Nanobody replacements against a HicB family antitoxin

The target was a type II toxin-antitoxin system HicB family antitoxin from Actinomycetota, possibly a single domain of it: MADLYEVLLVDAGQRWHAGWVVDDETETDVLLRHKGKVPAFASRAALEHHAQERGLELQEDLPDEIDLELGGWLPHGLPLPPTAEVSELWHLLYDDPVAGKALSGEELGEAYDDLVEEEPHWFATHGPTARQALADAVQRLRTLLDPG

The starting nanobody, numbered sequentially like the target, was: EVQLVESGGGLVQPGGSLRLSCAASGFTFRVFIMAWFRQAPGKEREGVSGIKTANGRTYYADSVKGRFTISSDNAKNTVYLQMNSLRPEDTAVYYCARVRGYPPPPIREYRVDYWGKGTLVTVSS

Co-folded model of the target and the binder:
Amino acid sequence: MADLYEVLLVDAGQRWHAGWVVDDETETDVLLRHKGKVPAFASRAALEHHAQERGLELQEDLPDEIDLELGGWLPHGLPLPPTAEVSELWHLLYDDPVAGKALSGEELGEAYDDLVEEEPHWFATHGPTARQALADAVQRLRTLLDPG
Amino acid sequence: EVQLVESGGGLVQPGGSLRLSCAASGFTFRVFIMAWFRQAPGKEREGVSGIKTANGRTYYADSVKGRFTISSDNAKNTVYLQMNSLRPEDTAVYYCARVRGYPPPPIREYRVDYWGKGTLVTVSS
């Protein structure tokens, strides 16, 4: 059985209401797909209508907001984002079968470990590589978004 | 080294209360979801409650809503589970867990990347 939850993706000031599917049979959770794309709506009501047409019930839980630009850090390198926001974006993207491929590999695994341990020079040591990898992962996600 | 140390388990009568604690060390507490799971004899381990330590958002299984309260003290890297109105079916080993990921609820076992050793709660006359 799969459950559907709301997530708010914030991209360049636009708020997209998207679905997050948790599937206990496959032990996976990913952004909702329809015809290979991620349906993205301007309102919760539009997301809910889409889900109902497909026989899914959107849960009432309040969504988290995920800033796909990390306050400007991804496109511009400034300001430096807080560790929690970087970690949340990383967690959202890592398990996605398309976007997560940009975050694979031993070097990025070490960067992630240093990030969640709050190593004092994380951004100096890993910043360029991690920023590029996260930007690539975000761009892969953007290619999947299908505004409703 | 990541450590999760549970305490507060024990024997209590139906209708009683217990408070579980989980002291965390070896990682940045504020970037994870911390959760309690439980496993009753002969059953699969199930999520009980979780808290996103960064913003205080909490999650509860339907079977414990209104009776259990999860909280955290980020200064002490400690998560608590206040269990009130205990019932015999609450008897289980309770595990503290560090949970990677997004989104919050529901807390799923496959998202756990580190488990505590567990503390036994027995609710019995």
């Amino acid at each position: 059985m799969a459950d559907l939850y709301e997530v708010l993706l914030v991209d360049a000031g636009q708020r997209w209401h998207a679905g997050w599917v948790v599937d206990d049979e496959t032990e996976t959770d990913v952004l909702l797909r329809h015809k290979g794309k991620v349906p993205a709506f301007a309102s919760r009501a539009a997301l809910e209508h889409h889900a109902q047409e497909r026989g899914l019930e959107l849960q009432e839980d309040l969504p988290d907001e995920i800033d796909l630009e990390l306050g400007g850090w991804l496109p511009h390198g400034l300001p430096l984002p807080p560790t929690a926001e970087v970690s949340e974006l990383w967690h959202l993207l890592y398990d996605d079968p398309v976007a997560g491929k940009a975050l694979s590999g031993e070097e990025l695994g070490e960067a992630y470990d240093d990030l969640v341990e709050e190593e004092p020079h994380w951004f100096a040591t890993h910043g360029p590589t991690a920023r590029q990898a996260l930007a690539d992962a975000v761009q892969r996600l953007r290619t999947l978004l299908d505004p409703g | 080294e990541v450590q999760l140390v549970e305490s507060g388990g024990g024997l209590v009568q139906p209708g009683g209360s217990l408070r579980l604690s989980c002291a965390a060390s070896g990682f940045t507490f504020r970037v994870f979801i911390m959760a309690w799971f439980r496993q009753a004899p002969g059953k699969e381990r199930e999520g009980v409650s979780g808290i996103k330590t960064a913003n205080g958002r909490t999650y509860y299984a339907d079977s414990v809503k209104g009776r259990f309260t999860i909280s955290s003290d980020n200064a002490k890297n400690t998560v608590y589970l206040q269990m009130n109105s205990l019932r015999p079916e609450d008897t289980a080993v309770y595990y503290c867990a560090r949970v990677r990921g997004y989104p919050p609820p529901p807390i799923r076992e496959y998202r756990v990347d580190y488990w505590g050793k567990g503390t036994l709660v027995t609710v019995s006359s």

Every structure and binding outcome here was computed, and none was measured.

1. The mutant F32M/G101K/P106S/R111L was far less likely to bind than the starting design, by the model, and could not be placed reliably. Originally, binder F32 lay against target V116, R111 formed a salt bridge with target D29, and G101 and P106 only grazed the surface. No single replacement could be blamed, and the starting design remained the incumbent.

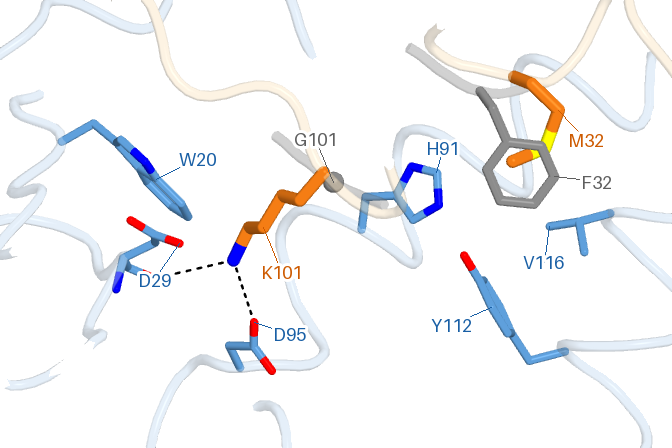
G101K and F32M with target H91, D95 and V116, showing old side chains in gray, new ones in orange and target residues in blue. Only one of the repeated predictions is pictured each time, with dashes for its possible hydrogen bonds; the text follows the consensus of the predictions, so the two can differ.

2. K52G/P106I/R108Y/R111Y made binding much less likely in the model, which found no dependable pose. The incumbent's K52 formed salt bridges with target D64 and E88, R108 with target D3 and D24, and R111 with target D29. Removing these positive charges from an acidic surface plausibly cost the attraction between the partners.

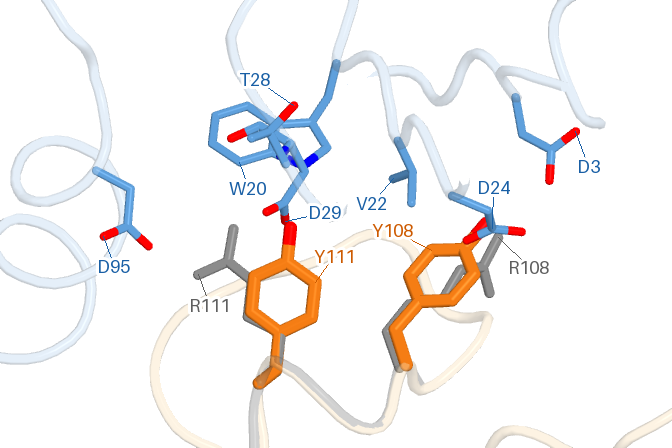
R111Y and R108Y, overlaid on the incumbent's pose, with target D3, D24 and D29.

3. The model rated T28I/Y102R/P105L/R108Y far less likely to bind and left its position uncertain. Binder T28 had hydrogen-bonded to the backbone of target V116, P105 had rested on target D61, and Y102 had lain against target V7, D64, I66 and L92. A charged arginine might suit that largely hydrophobic patch poorly, but it was not tested alone.

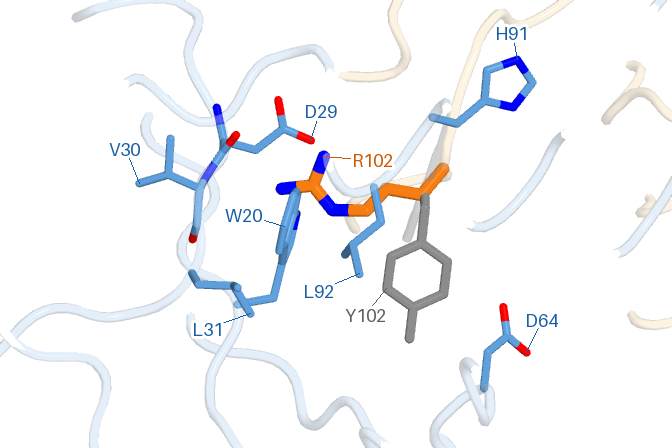
Y102R, overlaid on the incumbent's pose, with target W20, D64, H91 and L92.

4. Y110F alone was much less likely to bind, by the model, and yielded no trustworthy complex. Binder Y110, in CDR3, had rested against target E27. Phenylalanine keeps the ring and lacks only the hydroxyl, suggesting that this polar group mattered beside the acidic strand, although the starting contacts showed no hydrogen bond to explain so large a loss.

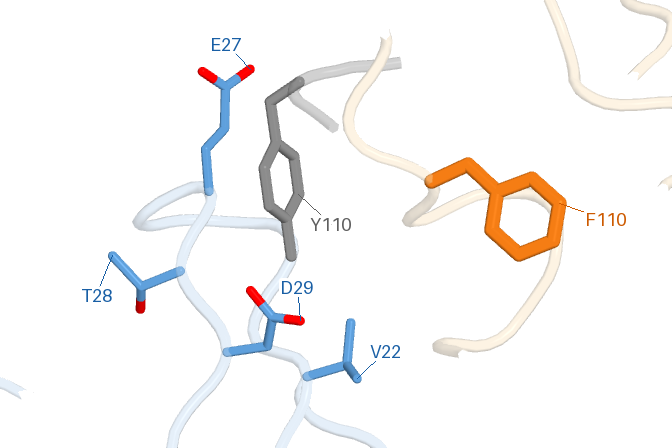
Y110F, overlaid on the incumbent's pose, with target E27, T28 and D29.

5. With R108M, the model judged binding less likely. The binder's CDR3 arginine had formed salt bridges with target D3 and D24, whereas methionine only leaned on target V22. A hydrophobic contact apparently did not repay the lost charge pairing.

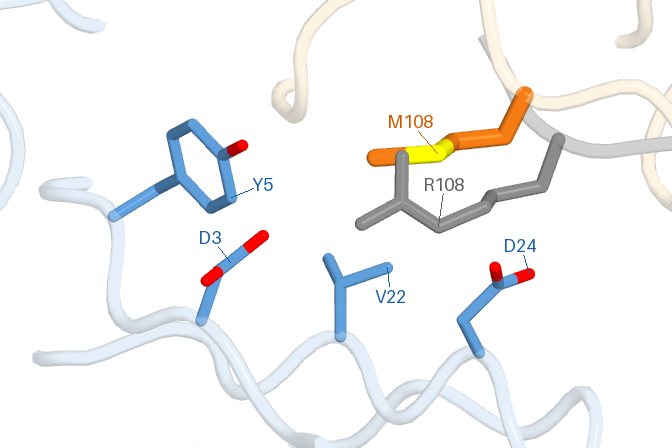
R108M with target D3, V22 and D24.

6. R111K also left the nanobody less likely to bind, by the model. The CDR3 lysine kept the salt bridge to target D29 and added one to target D95, while binder Y102 gained contact with target H91. These contacts did not explain the decline, though arginine's broad, flat guanidinium group may fit here better than a compact amine.

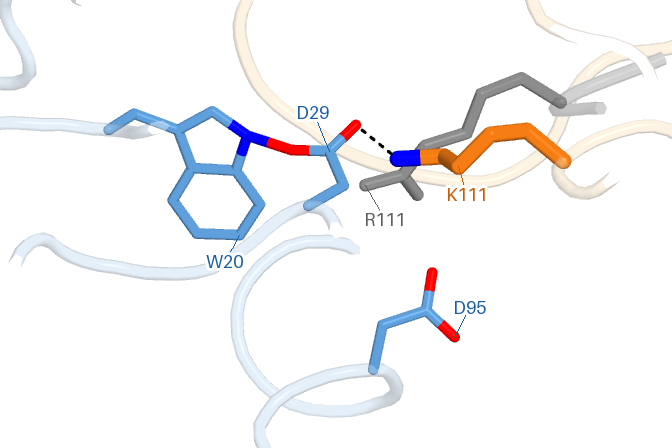
R111K with target W20, D29 and D95.

7. Y102L was about as likely to bind as the incumbent, by the model, and was not kept. Leucine exchanged the tyrosine's contacts with target V7, D64, I66 and L92 for target W20, D29 and H91, and the backbone of binder G101 gained a hydrogen bond to H91. This CDR3 position seemed to allow different ways of seating a hydrophobic side chain.

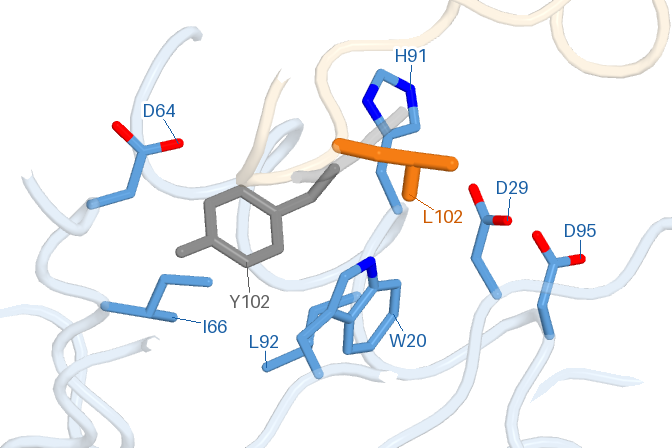
Y102L with target W20, D29, I66, H91 and L92.

8. For K52Y, the prediction was a mutant less likely to bind. The binder's CDR2 lysine had paired with target D64 and E88, but tyrosine merely lay against E88. Touching these carboxylates was apparently no substitute for balancing their charge.

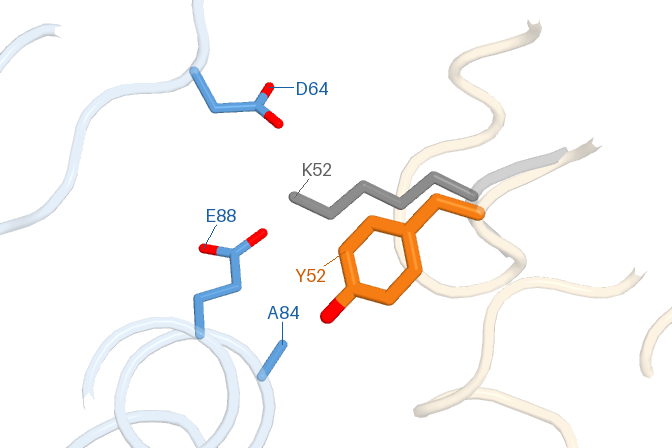
K52Y with target D64, A84 and E88.

9. T53P/A54F/Y102W/P105H was more likely to bind, by the model, and became the incumbent. In CDR2, position 53 still made no lasting contact, while F54 newly reached target A84. In CDR3, W102 left the tyrosine's patch to lie against target E88 and H91, hydrogen-bonding to E88. H105 met target Y5, V22 and D29, with a hydrogen bond to D29, where proline had touched D61. Binder T28 also reached target E117, and binder R30 paired with target E118. The larger rings may have filled the interface better, but none could be credited individually.

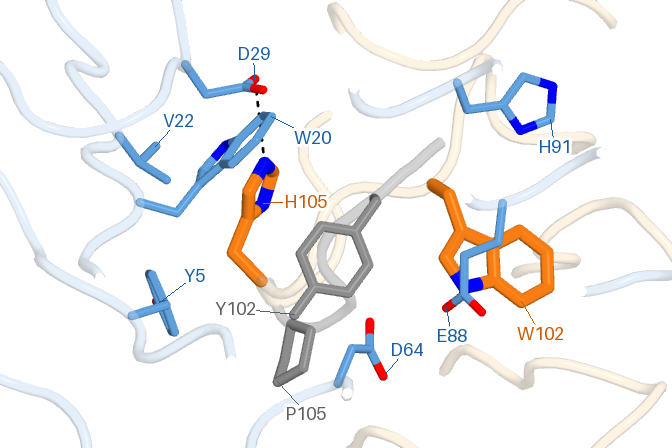
Y102W and P105H with target Y5, V22, D29, E88 and H91.

10. By the model, F54Y/R100A/P106D/Y110R was less likely to bind. Binder Y54 added a hydrogen bond to target E85, but A100 lost the salt bridge to target D95, and D106 lost the proline's contact with target Y5. R110 paired with target D24 and D29, giving up the tyrosine's hydrogen bonds to D29 and the backbone of target T28. Together, the losses seemed to outweigh the new polar contacts.

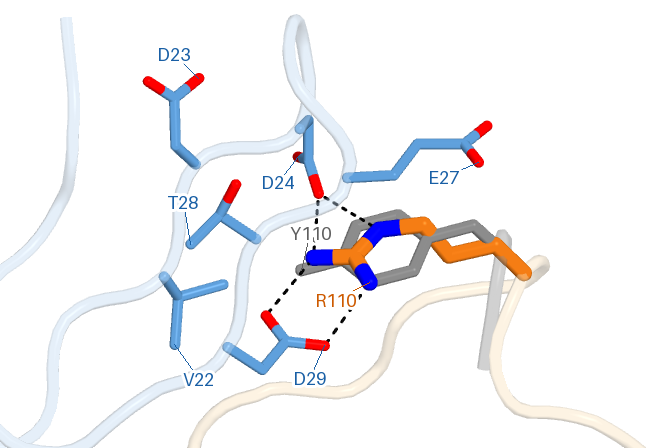
Y110R with target D24, E27, T28 and D29.

11. T28S/F32I/R57V/Y110K came out far less likely to bind, with no arrangement the model could settle on. The incumbent's T28 and F32 had contacted the target's V116 to E118 stretch. Its R57 had paired with target D64 and hydrogen-bonded to the backbone of target L62 and P63, which valine's side chain cannot do. The ring of binder Y110 was also gone, so several losses could have contributed.

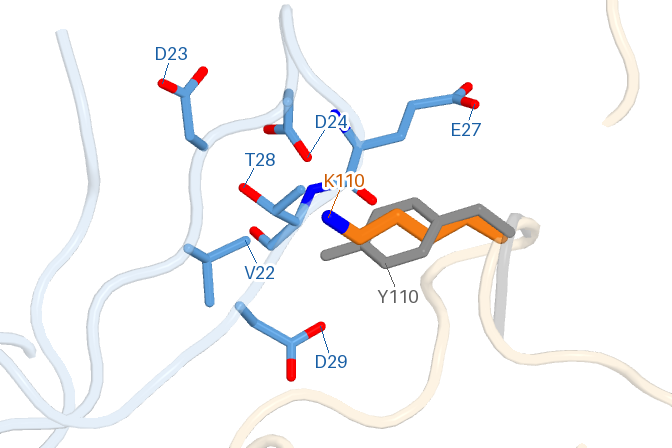
Y110K, overlaid on the incumbent's pose, with target E27, T28 and D29.

12. Binding became much less likely, by the model, with T28H/P104I/H105S/R111Y, whose placement was unreliable. In the incumbent, binder T28 touched target E117 and E118, P104 lay against target W20, H105 hydrogen-bonded to target D29, and R111 bridged target D29 and D95. Losing that charge, or the proline's restraint on CDR3, could have been responsible.

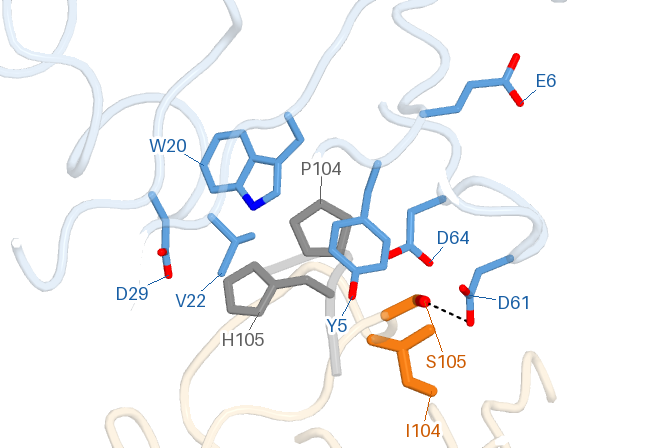
H105S and P104I with target Y5, W20, V22 and D29.

13. G101R was less likely to bind, according to the model. Arginine pressed against target H91, which glycine had only brushed. Neighboring binder W102 gained contact with target W20, D64 and L92 but lost its hydrogen bond to target E88, and binder Y110 lost a contact with target T28. The added bulk may have disturbed how CDR3 sat.

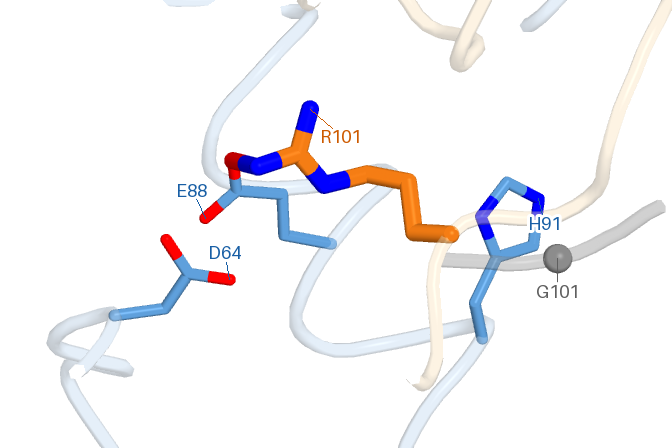
G101R with target D64, E88 and H91.

14. The model found R30D more likely to bind, making it the incumbent. This CDR1 replacement gave up a salt bridge with target E118, and the aspartate only skimmed target A84. Binder W102 lost its hydrogen bond to target E88 but gained contact with target D64, I66 and L92. The benefit may have come from that reseating, since the local contacts did not explain it.

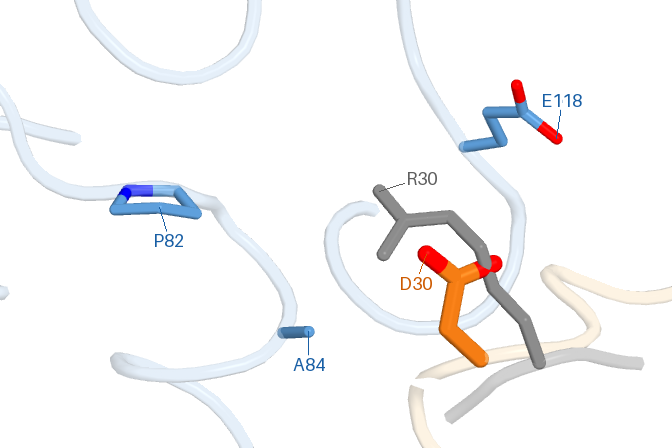
R30D with target P82, A84 and E118.

15. K52D/R57G/R108L/Y110G was far less likely to bind, by the model, which produced no credible pose. It removed the binder's salt bridges from K52 to target D64 and E88, from R57 to D64, and from R108 to target D3 and D24, along with the Y110 ring against target E27 and T28. An aspartate at binder position 52 would probably also repel the nearby carboxylates.

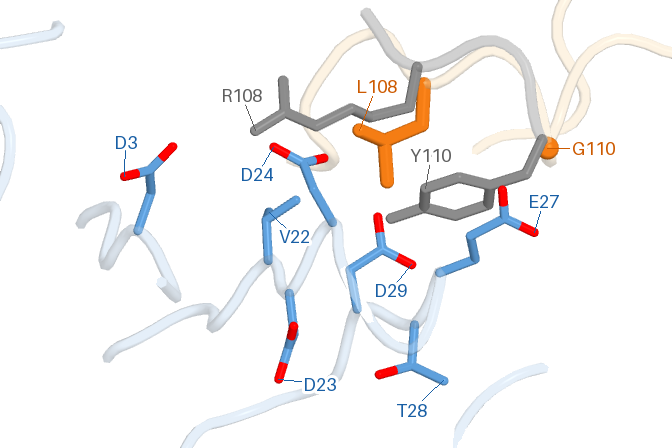
Y110G and R108L, overlaid on the incumbent's pose, with target D3, D24, E27 and T28.

16. V99W was more likely to bind, by the model, and took over as incumbent. Neither side chain at this CDR3 position made steady contact with the target. Elsewhere, binder Y59 met target D64, H105 hydrogen-bonded to target D61, and R108 touched target D29, while R57 lost some contacts and R108 its salt bridge to target D3. The effect was presumably indirect, perhaps through tryptophan supporting the loop.

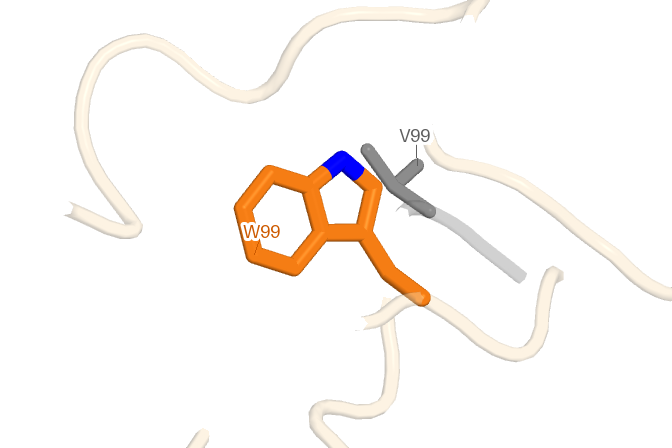
V99W, with no target residue close enough to be drawn.

17. R111G made the nanobody much less likely to bind in the model and was discarded. Glycine lost the salt bridges to target D29 and D95. Binder W102 and P103 also left target V7, and H105 lost its hydrogen bond to target D61. A few new contacts did not compensate, suggesting that the arginine anchored CDR3.

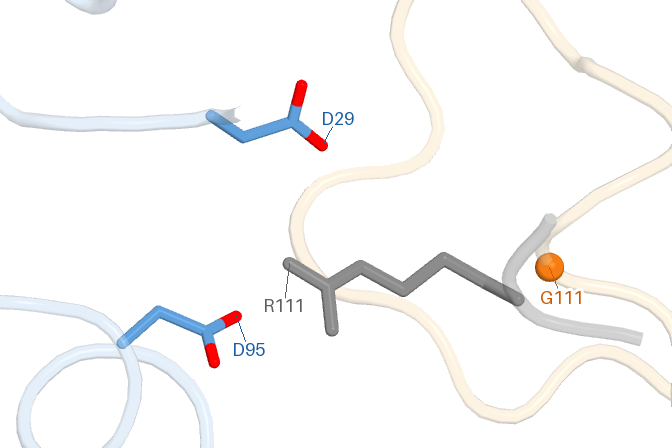
R111G with target D29 and D95.

The best design was mutant 16, carrying R30D/T53P/A54F/V99W/Y102W/P105H. By the model, it was far more likely to bind than the starting nanobody, and its interface was predicted with confidence.

Its sequence was: EVQLVESGGGLVQPGGSLRLSCAASGFTFDVFIMAWFRQAPGKEREGVSGIKPFNGRTYYADSVKGRFTISSDNAKNTVYLQMNSLRPEDTAVYYCARWRGWPPHPIREYRVDYWGKGTLVTVSS

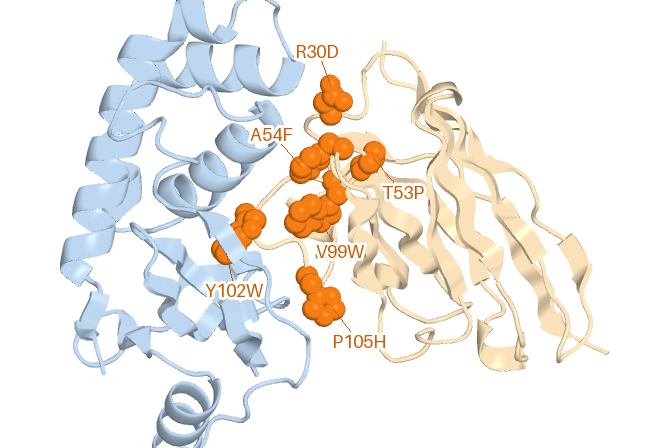
The final complex, with the target in pale blue, the binder in pale orange and side chains that differ from the start as orange spheres.

The predictions favored a binder that met this acidic target with well-placed positive charges: K52 against target E88, R57 against D64, R108 beside D24 or D29, and above all R111 between D29 and D95, where even lysine fell short. They favored tyrosine at binder position 110, which in the final design hydrogen-bonded to target D29 and the backbone of target T28.

Hydrophobic side chains suited binder position 102, where the final tryptophan covered target V7, I66 and L92. Binder P103 met target W20, H105 met target Y5 and D61, F54 met target A84, and V31 and F32 met target V116, though none of these was tested alone. Aspartate at binder position 30 and tryptophan at 99 each helped, probably indirectly.

The predictions argued against removing the charge at binder positions 52, 108 or 111, dropping the Y110 hydroxyl, or putting a bulky arginine at 101. They did not reward positive charge everywhere, since R30D helped despite placing an acid near target E118.